The target is a single-stranded DNA-specific 5'-3' exonuclease from Comamonadaceae.

Target sequence, possibly one domain of the protein: MESAGLDELAGRIDGVAQAVLRLTAQLEMDGFMLGPRLTQAWREARPEHLALGVQLQASRKVLLQMAEQLDAARENRLVCQ

Starting antibody Fv, numbered sequentially along each chain: VH: QVQLQESGPGLVKPSETLSLTCTVSGFSMKIDLWHWVRQAPGKGLEWLGVITDKGNTKYNTPFTSRLTISVDTSKNQFSLKLSSVTAADTAVYYCARTQSSVLQHWGQGTLVTVSS VL: EIVLTQSPDFQSVTPKEKVTITCRASQSVVSMLHWYQQKPDQSPKLLIKHASRLESGIPSRFSGSGSGTDFTLTINSLEAEDAATYYCQQSETYPRTFGQGTKLEIK

The two are predicted to dock like this:
Amino acid sequence: MESAGLDELAGRIDGVAQAVLRLTAQLEMDGFMLGPRLTQAWREARPEHLALGVQLQASRKVLLQMAEQLDAARENRLVCQ
Amino acid sequence: QVQLQESGPGLVKPSETLSLTCTVSGFSMKIDLWHWVRQAPGKGLEWLGVITDKGNTKYNTPFTSRLTISVDTSKNQFSLKLSSVTAADTAVYYCARTQSSVLQHWGQGTLVTVSS
Amino acid sequence: EIVLTQSPDFQSVTPKEKVTITCRASQSVVSMLHWYQQKPDQSPKLLIKHASRLESGIPSRFSGSGSGTDFTLTINSLEAEDAATYYCQQSETYPRTFGQGTKLEIK
Repeated sequence: MESAGLDELAGRIDGVAQAVLRLTAQLEMDGFMLGPRLTQAWREARPEHLALGVQLQASRKVLLQMAEQLDAARENRLVCQ
Repeated sequence: QVQLQESGPGLVKPSETLSLTCTVSGFSMKIDLWHWVRQAPGKGLEWLGVITDKGNTKYNTPFTSRLTISVDTSKNQFSLKLSSVTAADTAVYYCARTQSSVLQHWGQGTLVTVSS
Repeated sequence: EIVLTQSPDFQSVTPKEKVTITCRASQSVVSMLHWYQQKPDQSPKLLIKHASRLESGIPSRFSGSGSGTDFTLTINSLEAEDAATYYCQQSETYPRTFGQGTKLEIK
């Protein structure tokens, strides 16, 4: 796969991740779910000992990054309230 | 890599204002939260307050009338002012960074003694 | 305000033994509970984040468990260098609060 193709794929993946983050943040803000429970579930979805190989390790990394971003957004909202 | 460094006078007279600055290196202050925590000699950790890069703050309840935290993102600094100090305010003062709810990076701490 | 109560306040322990420290929150913090180690004259150091995630560079003899109101820090085989004071801290709400600390000494 050429480098330009990998960059486009990475961008499409980031776009999906950002859409999910914005949707879940909105649901949390509107009181439809408990954000800390969701980010706990994301952190546990791909345990390290089961994330064998490059593909599953990359999947785990994205889940951990999304959990951190959602938690950070919540922290910022709490300070501004 | 990331460094936080507290600076300011180590001795403050009672009734005066304690003033400290935390200088941040290795990060932009635009996406994180910036905290002050203190520890009186022989005592536990006490959270004082937090500031965003936009200047929004939260303060611990006992300090709402005496504490001011401010930020200058152009200098990568945030500061603490605690007015009307007494001997009870003698402590090591730490600045700290939160990225995703944890106090992940801490300064070395600076002892401030309140004494005549 | 969420009060965190640690147990015990102090423990004298023999090297290689298993040590368990508990933290009880006055209301649920879900998994927003973190553990710090502080050695004399040093700043606190993050050990465990989000109840059970070991921070990079922390020895695997440290582990954390719990959710809701009851949390545990475990040191499976105590080393002499683990003599320190340990604090839990919640980030579910403001104001942020710490437990009162648990001091471990080596016999």

Every structure and binding outcome here is a prediction from a modeled interface, not a measurement.

## Candidate 1

What effect does heavy-chain T57K + light-chain S31N have on affinity for the target?

Result: Predicted affinity decreases. Heavy-chain Thr57 only grazes target Val79, while light-chain Ser31 rests against target Gln40. The variant cannot be placed reliably on the target, so neither mutation can be singled out. The starting design remains the parent sequence, the best so far and the basis for comparison.

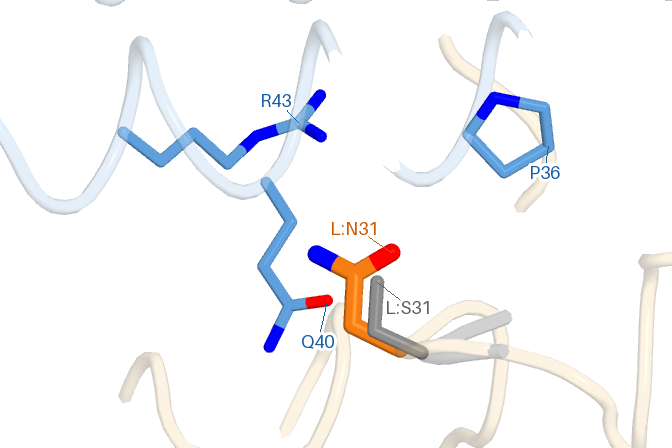
Light-chain S31N near target Pro36, Gln40 and Arg43, with the old side chain gray, the new one orange and target residues blue. Only one of the repeated predictions is pictured each time, with dashes for its possible hydrogen bonds; only those that persist from model to model count as bonds in the text.

## Candidate 2

How would you describe the impact of light-chain Y94F on binding?

Result: Positive, the model predicts. Removing the hydroxyl costs a hydrogen bond to target Glu75, but the ring stays against target Leu78 and Val79, nonpolar neighbors that may suit phenylalanine better. Hydrogen bonds also appear from heavy-chain Ser101 to target Glu75 and from heavy-chain Lys58 to the target Leu78 backbone. This becomes the parent sequence.

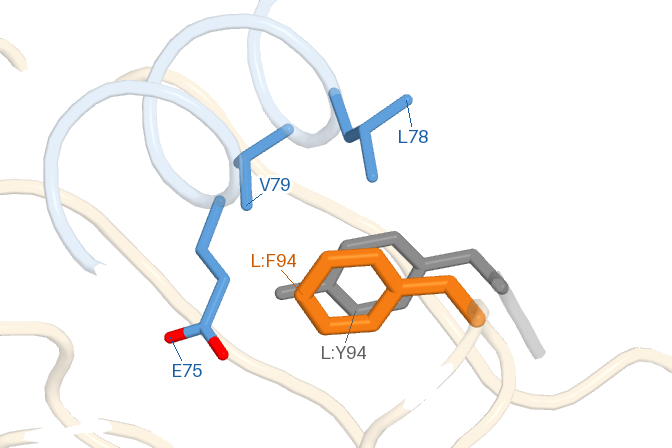
Light-chain Y94F beside target Glu75, Leu78 and Val79.

## Candidate 3

Rate light-chain E92L + F94M: helps, hurts, or neutral?

Result: Helps, by prediction. Light-chain Leu92 settles against target Pro36, which glutamate hardly reached. Light-chain Met94, however, only skims target Leu78 and Val79, and heavy-chain Lys58 loses its bond to the target Leu78 backbone. The new nonpolar contact may outweigh these losses, though neither mutation is tested alone. Both carry forward.

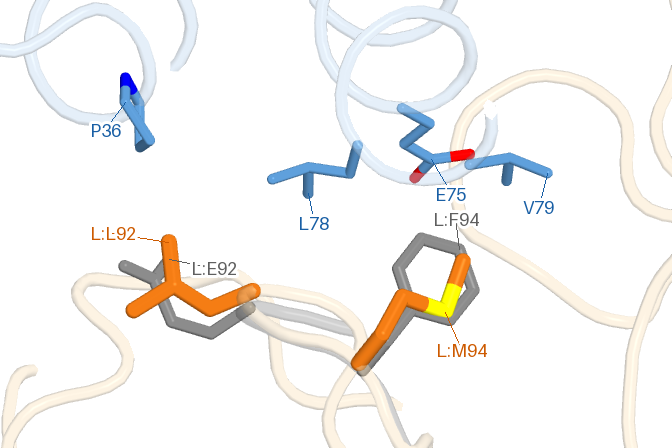
Light-chain E92L + F94M with target Pro36, Glu75, Leu78 and Val79.

## Candidate 4

Could heavy-chain T57N + K58N + light-chain M94F weaken the interaction?

Result: Unlikely; it is predicted to strengthen it. Light-chain Phe94 restores packing with target Leu78 and Val79. Heavy-chain Asn58 hydrogen-bonds to the target backbone at Val79, whereas lysine reached Gln81, and position 57 stays marginal. The heavy-chain Ile31 backbone also gains a bond to target Asn76. The credit cannot be divided, and all three mutations enter the parent sequence.

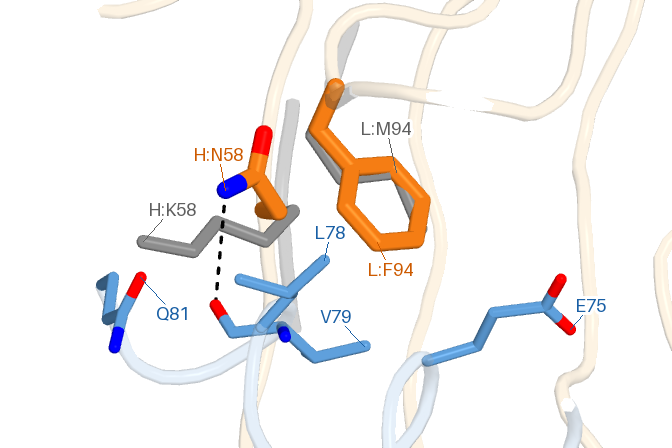
Heavy-chain K58N + light-chain M94F with target Glu75, Leu78, Val79 and Gln81.

## Candidate 5

Relative to the parent sequence, is the heavy-chain I31L + light-chain H50Y variant a tighter or a looser binder?

Result: Neither; predicted affinity is about the same. Light-chain Tyr50, another polar ring, reproduces histidine's packing and hydrogen bond with target Arg43. Heavy-chain Leu31 loses the backbone bond to target Asn76 and only brushes it. Neither mutation is kept.

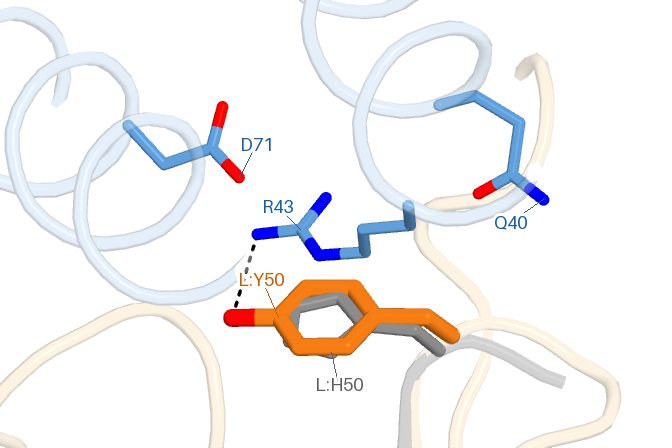
Light-chain H50Y near target Gln40, Arg43 and Asp71.

## Candidate 6

True or false: with light-chain F94L, the antibody no longer binds as well as the parent sequence?

Result: True; it is predicted to bind less well. Leucine still meets target Leu78 and Val79, but heavy-chain Ile31, Asn58 and Ser101 lose hydrogen bonds to target Asn76, Val79 and Glu75, respectively. The larger ring may help seat both chains, and light-chain Phe94 stays.

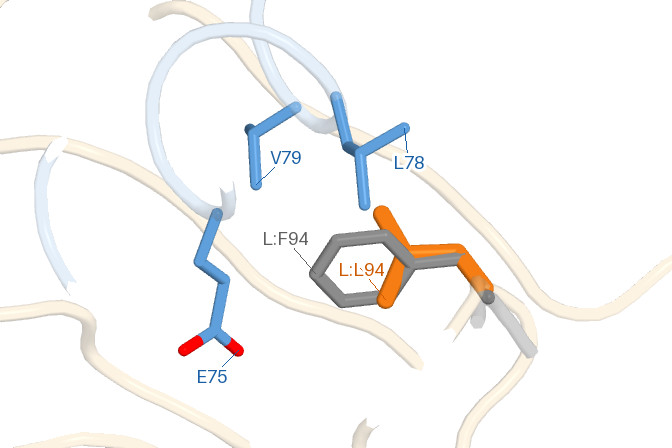
Light-chain F94L beside target Glu75, Leu78 and Val79.

## Candidate 7

What effect does heavy-chain S100M + light-chain R53Q have on affinity?

Result: Predicted affinity decreases sharply. Heavy-chain Met100 touches target Glu68 but lacks serine's hydrogen bond to its backbone. Light-chain Gln53 removes a positive charge near target Arg43 and Arg60, and its packing shifts from target Leu64 to Arg43. Heavy-chain Ile31 and Asn58 also lose contacts. These losses apparently outweigh any relief of repulsion, and the pair is dropped.

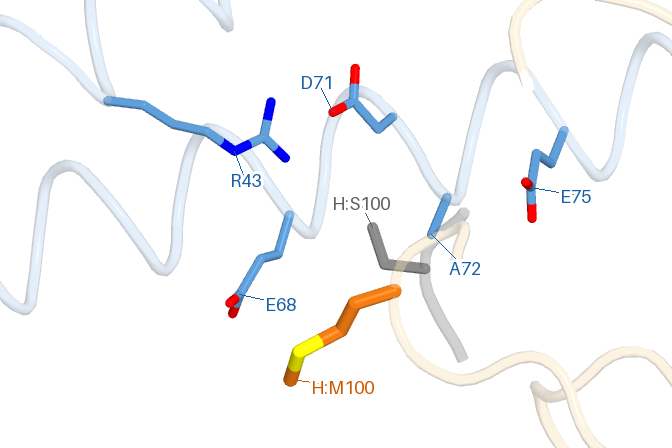
Heavy-chain S100M with target Arg43, Glu68, Asp71, Ala72 and Glu75.

## Candidate 8

How would you describe the impact of heavy-chain N58K on binding?

Result: Negligible, the model predicts. Both side chains lie against target Val79, and the hydrogen bond moves along the target backbone from Val79 to Gln81. The arrangements seem roughly equivalent, and the parent sequence keeps asparagine.

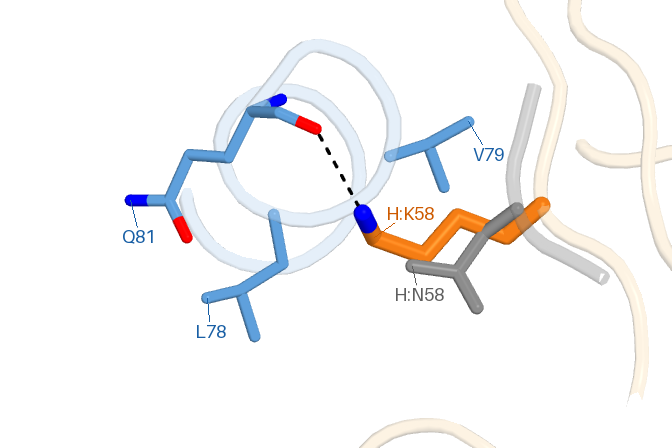
Heavy-chain N58K near target Leu78, Val79 and Gln81.

## Candidate 9

Rate heavy-chain S101R + light-chain M32Y: helps, hurts, or neutral?

Result: Hurts badly, by prediction. In the parent sequence, heavy-chain Ser101 hydrogen-bonds to target Glu75 through both backbone and side chain, and light-chain Met32 contacts target Pro36 and Asp71. Bulkier replacements may crowd this region, but the variant yields no dependable structure to check. Neither is kept.

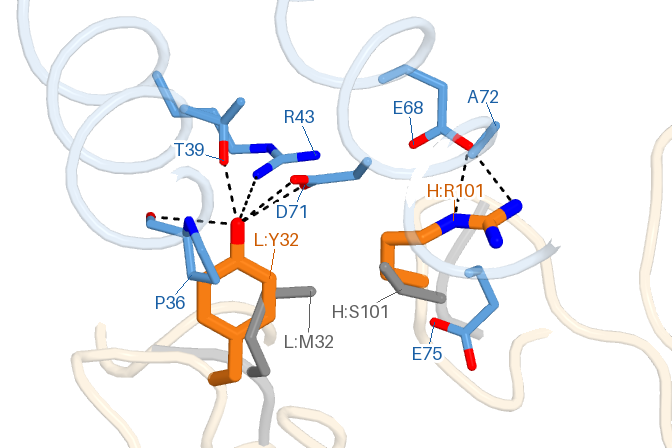
Heavy-chain S101R + light-chain M32Y among target residues including Pro36, Asp71 and Glu75.

## Candidate 10

Could heavy-chain T52S weaken the interaction?

Result: Yes, it is predicted to weaken it. Heavy-chain Thr52 presses against target Val79, whereas serine merely grazes target Asn76. Heavy-chain Asn58 also loses its bond to the target Val79 backbone. Threonine's extra methyl group probably helps enclose the valine, and threonine stays.

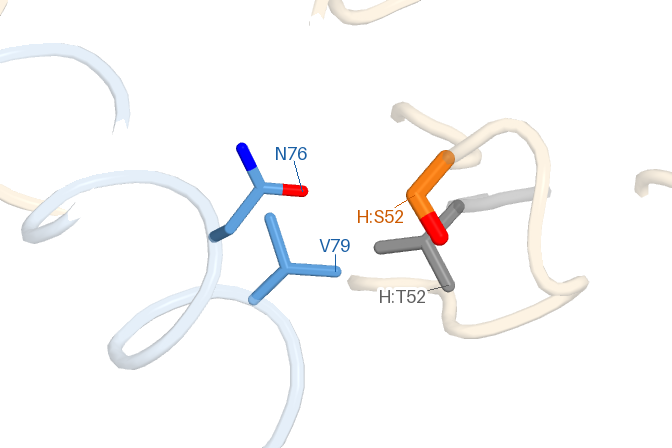
Heavy-chain T52S beside target Asn76 and Val79.

## Candidate 11

Relative to the parent sequence, is the heavy-chain L33K variant a tighter or a looser binder?

Result: Looser, as modeled. Lysine keeps leucine's contacts with target Glu75, Asn76 and Val79 and adds a hydrogen bond to that asparagine. Yet heavy-chain Ile31, Asn58 and Ser101 all lose hydrogen bonds, suggesting that a long, charged side chain disturbs the surrounding fit. Leucine is retained.

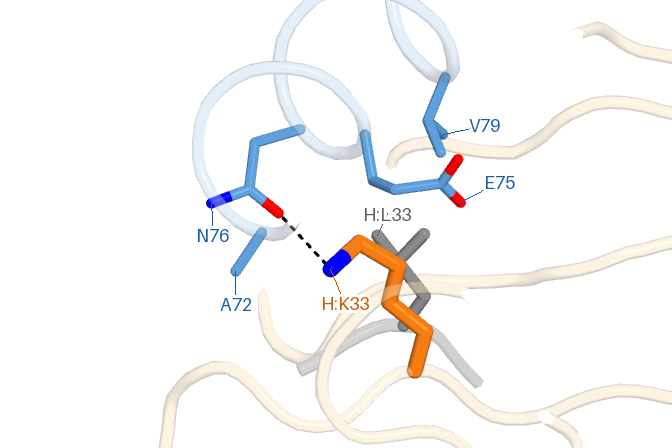
Heavy-chain L33K with target Ala72, Glu75, Asn76 and Val79.

## Candidate 12

True or false: with heavy-chain N58K + light-chain S52N, the antibody no longer binds as well as the parent sequence?

Result: False; it is predicted to bind better. Heavy-chain Lys58 again moves the hydrogen bond from the backbone of target Val79 to that of Gln81. That mutation alone is neutral in candidate 8, which points to light-chain S52N, by itself or in combination. Neither residue at light-chain position 52 touches the target steadily, so contacts do not explain the gain. Both mutations carry forward.

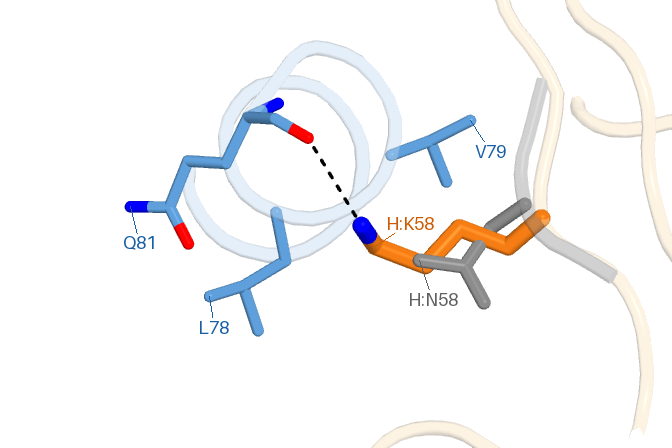
Heavy-chain N58K beside target Leu78, Val79 and Gln81.

## Candidate 13

What effect does heavy-chain S101N + light-chain H50D have on affinity?

Result: Predicted affinity decreases greatly. Heavy-chain Asn101 leans on target Asp71 and gives up serine's bonds to target Glu75, while heavy-chain Ser100 loses its bond to target Glu68. Light-chain Asp50 trades histidine's hydrogen bond for a salt bridge with target Arg43, but also sits near the negative target Asp71. Both lost bonds and repulsion may contribute, and the parent sequence stands.

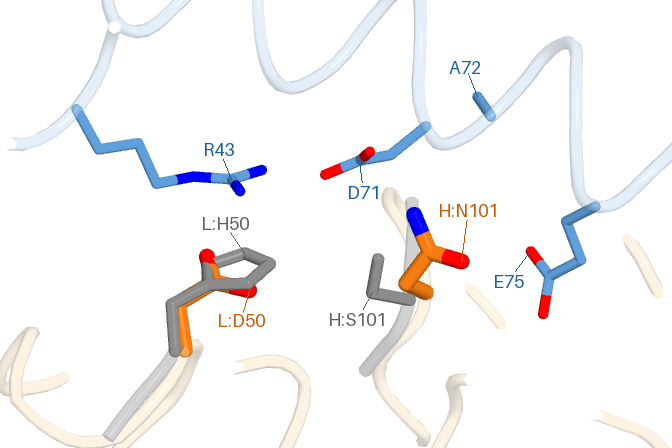
Heavy-chain S101N + light-chain H50D with target Arg43, Asp71, Ala72 and Glu75.

## Candidate 14

How would you describe the impact of heavy-chain L33S + light-chain H50Q on binding?

Result: Strongly negative, the model predicts. Heavy-chain Ser33 hydrogen-bonds to target Glu75 but forfeits leucine's packing there and at target Val79. Light-chain Gln50 touches target Arg43 without histidine's hydrogen bond. Heavy-chain Ser101 also loses a bond to target Glu75, and light-chain Arg53 leaves target Leu64. The new polar contact seems poor compensation, and neither mutation is kept.

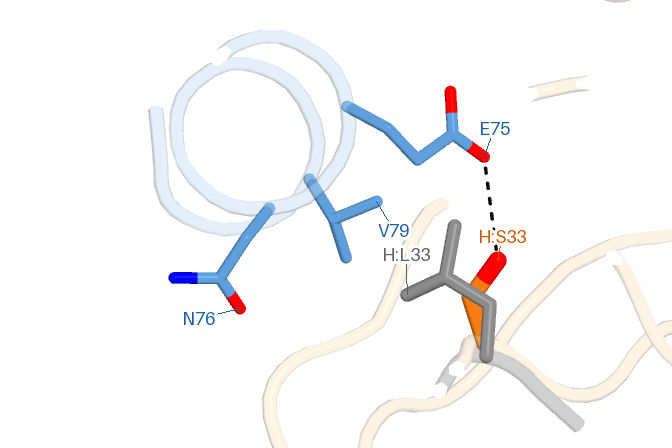
Heavy-chain L33S near target Glu75, Asn76 and Val79.

## Candidate 15

Rate heavy-chain N56M + K58I: helps, hurts, or neutral?

Result: Hurts severely, by prediction. Heavy-chain Asn56 normally lies against target Val79 and Cys80, and heavy-chain Lys58 bonds to the target Gln81 backbone. Isoleucine's side chain cannot make that bond, but the variant's placement is too uncertain to establish a cause. The parent sequence is unchanged.

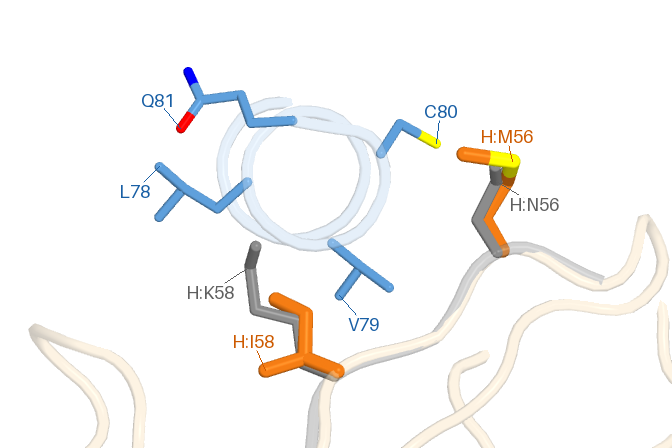
Heavy-chain N56M + K58I, overlaid on the parent sequence's pose, with target Leu78, Val79, Cys80 and Gln81.

## Candidate 16

Could heavy-chain N57T + K58N + T98S weaken the interaction?

Result: Yes, it is predicted to weaken it greatly. Heavy-chain Asn58 stays against target Val79, but this time nothing replaces lysine's bond to target Gln81. Heavy-chain positions 57 and 98 only skim target Val79 and Glu75, respectively, before and after. These small changes do not explain so large a drop. All three mutations are discarded.

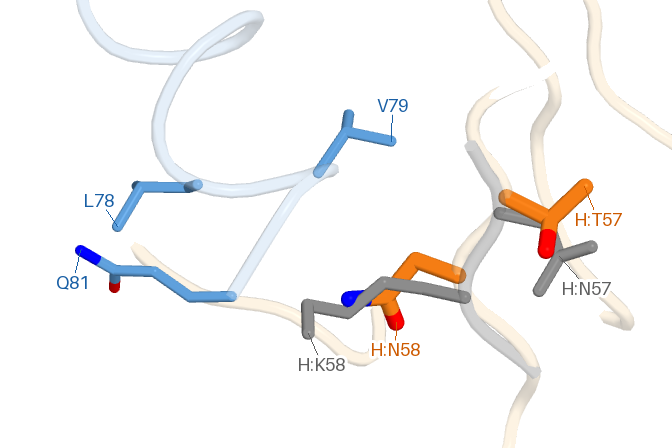
Heavy-chain N57T + K58N near target Leu78, Val79 and Gln81.

## Candidate 17

Relative to the parent sequence, is the heavy-chain S101Y variant a tighter or a looser binder?

Result: Far looser, as modeled. With the serine that hydrogen-bonds to target Glu75 replaced, no reliable binding arrangement emerges. Tyrosine is probably too large, a reading consistent with the candidates carrying arginine or asparagine here. Serine stays.

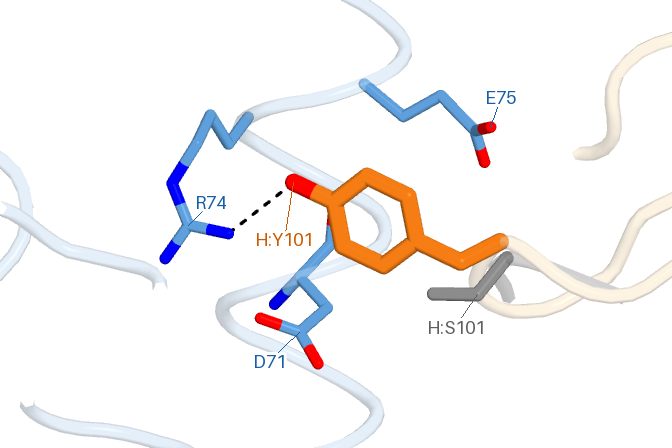
Heavy-chain S101Y beside target Asp71, Arg74 and Glu75.

## Candidate 18

True or false: with heavy-chain L33D + light-chain M32R, the antibody no longer binds as well as the parent sequence?

Result: True; it is predicted to bind far less well. Heavy-chain Leu33 contacts target Glu75 and Val79, and light-chain Met32 contacts target Asp71. Aspartate could repel target Glu75, and arginine may fit poorly, but without a trustworthy modeled complex both ideas are conjecture. Neither mutation is kept.

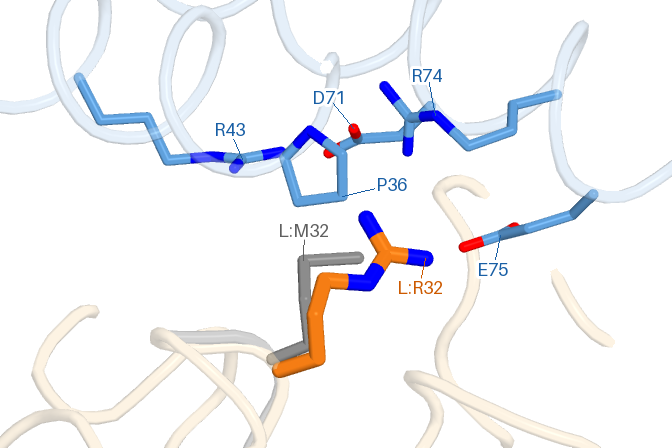
Light-chain M32R, overlaid on the parent sequence's pose, with target Pro36, Arg43, Asp71, Arg74 and Glu75.

## The overall best design

Candidate 12 ranks highest, with far better predicted binding than the start. Its net mutations are heavy-chain T57N and light-chain S52N + E92L + Y94F.

Final sequence: VH: QVQLQESGPGLVKPSETLSLTCTVSGFSMKIDLWHWVRQAPGKGLEWLGVITDKGNNKYNTPFTSRLTISVDTSKNQFSLKLSSVTAADTAVYYCARTQSSVLQHWGQGTLVTVSS VL: EIVLTQSPDFQSVTPKEKVTITCRASQSVVSMLHWYQQKPDQSPKLLIKHANRLESGIPSRFSGSGSGTDFTLTINSLEAEDAATYYCQQSLTFPRTFGQGTKLEIK

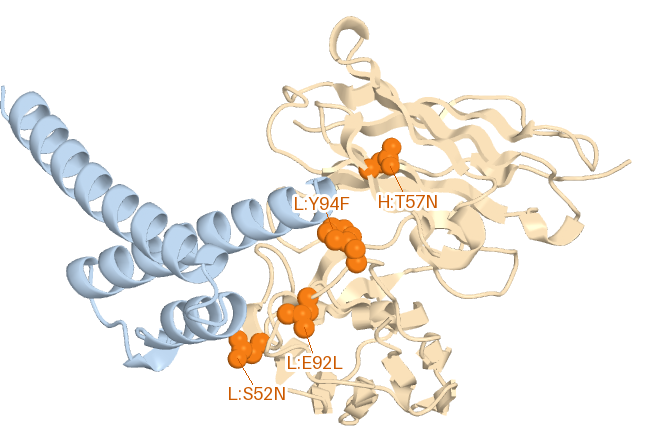
The whole final complex, with the target pale blue, the antibody pale orange and side chains that differ from the start as orange spheres.

## What this target wants

The predictions favor close packing around the target's helical Leu78 and Val79: a nonpolar ring at light-chain Phe94, an aliphatic side chain at heavy-chain Leu33 and a methyl-bearing one at heavy-chain Thr52. Heavy-chain Val50 and Asn56 add contact, and heavy-chain position 58 suits lysine or asparagine when it can bond to the target backbone. Light-chain Leu92 offers a further nonpolar contact at target Pro36.

They also favor small hydrogen-bonding residues at heavy-chain Ser101 and, less certainly, Ser100, facing target Glu75 and Glu68. Light-chain Arg96, never varied, forms a salt bridge with target Glu75. Against target Arg43, light-chain position 50 appears to suit a polar ring, histidine or perhaps tyrosine.

The predictions disfavor enlarging heavy-chain Ser101, making heavy-chain Leu33 polar or charged, and trimming heavy-chain Thr52 or light-chain Phe94. They also disfavor making heavy-chain positions 56 and 58 nonpolar together, and adding a hydrogen bond or salt bridge at the expense of the surrounding contacts.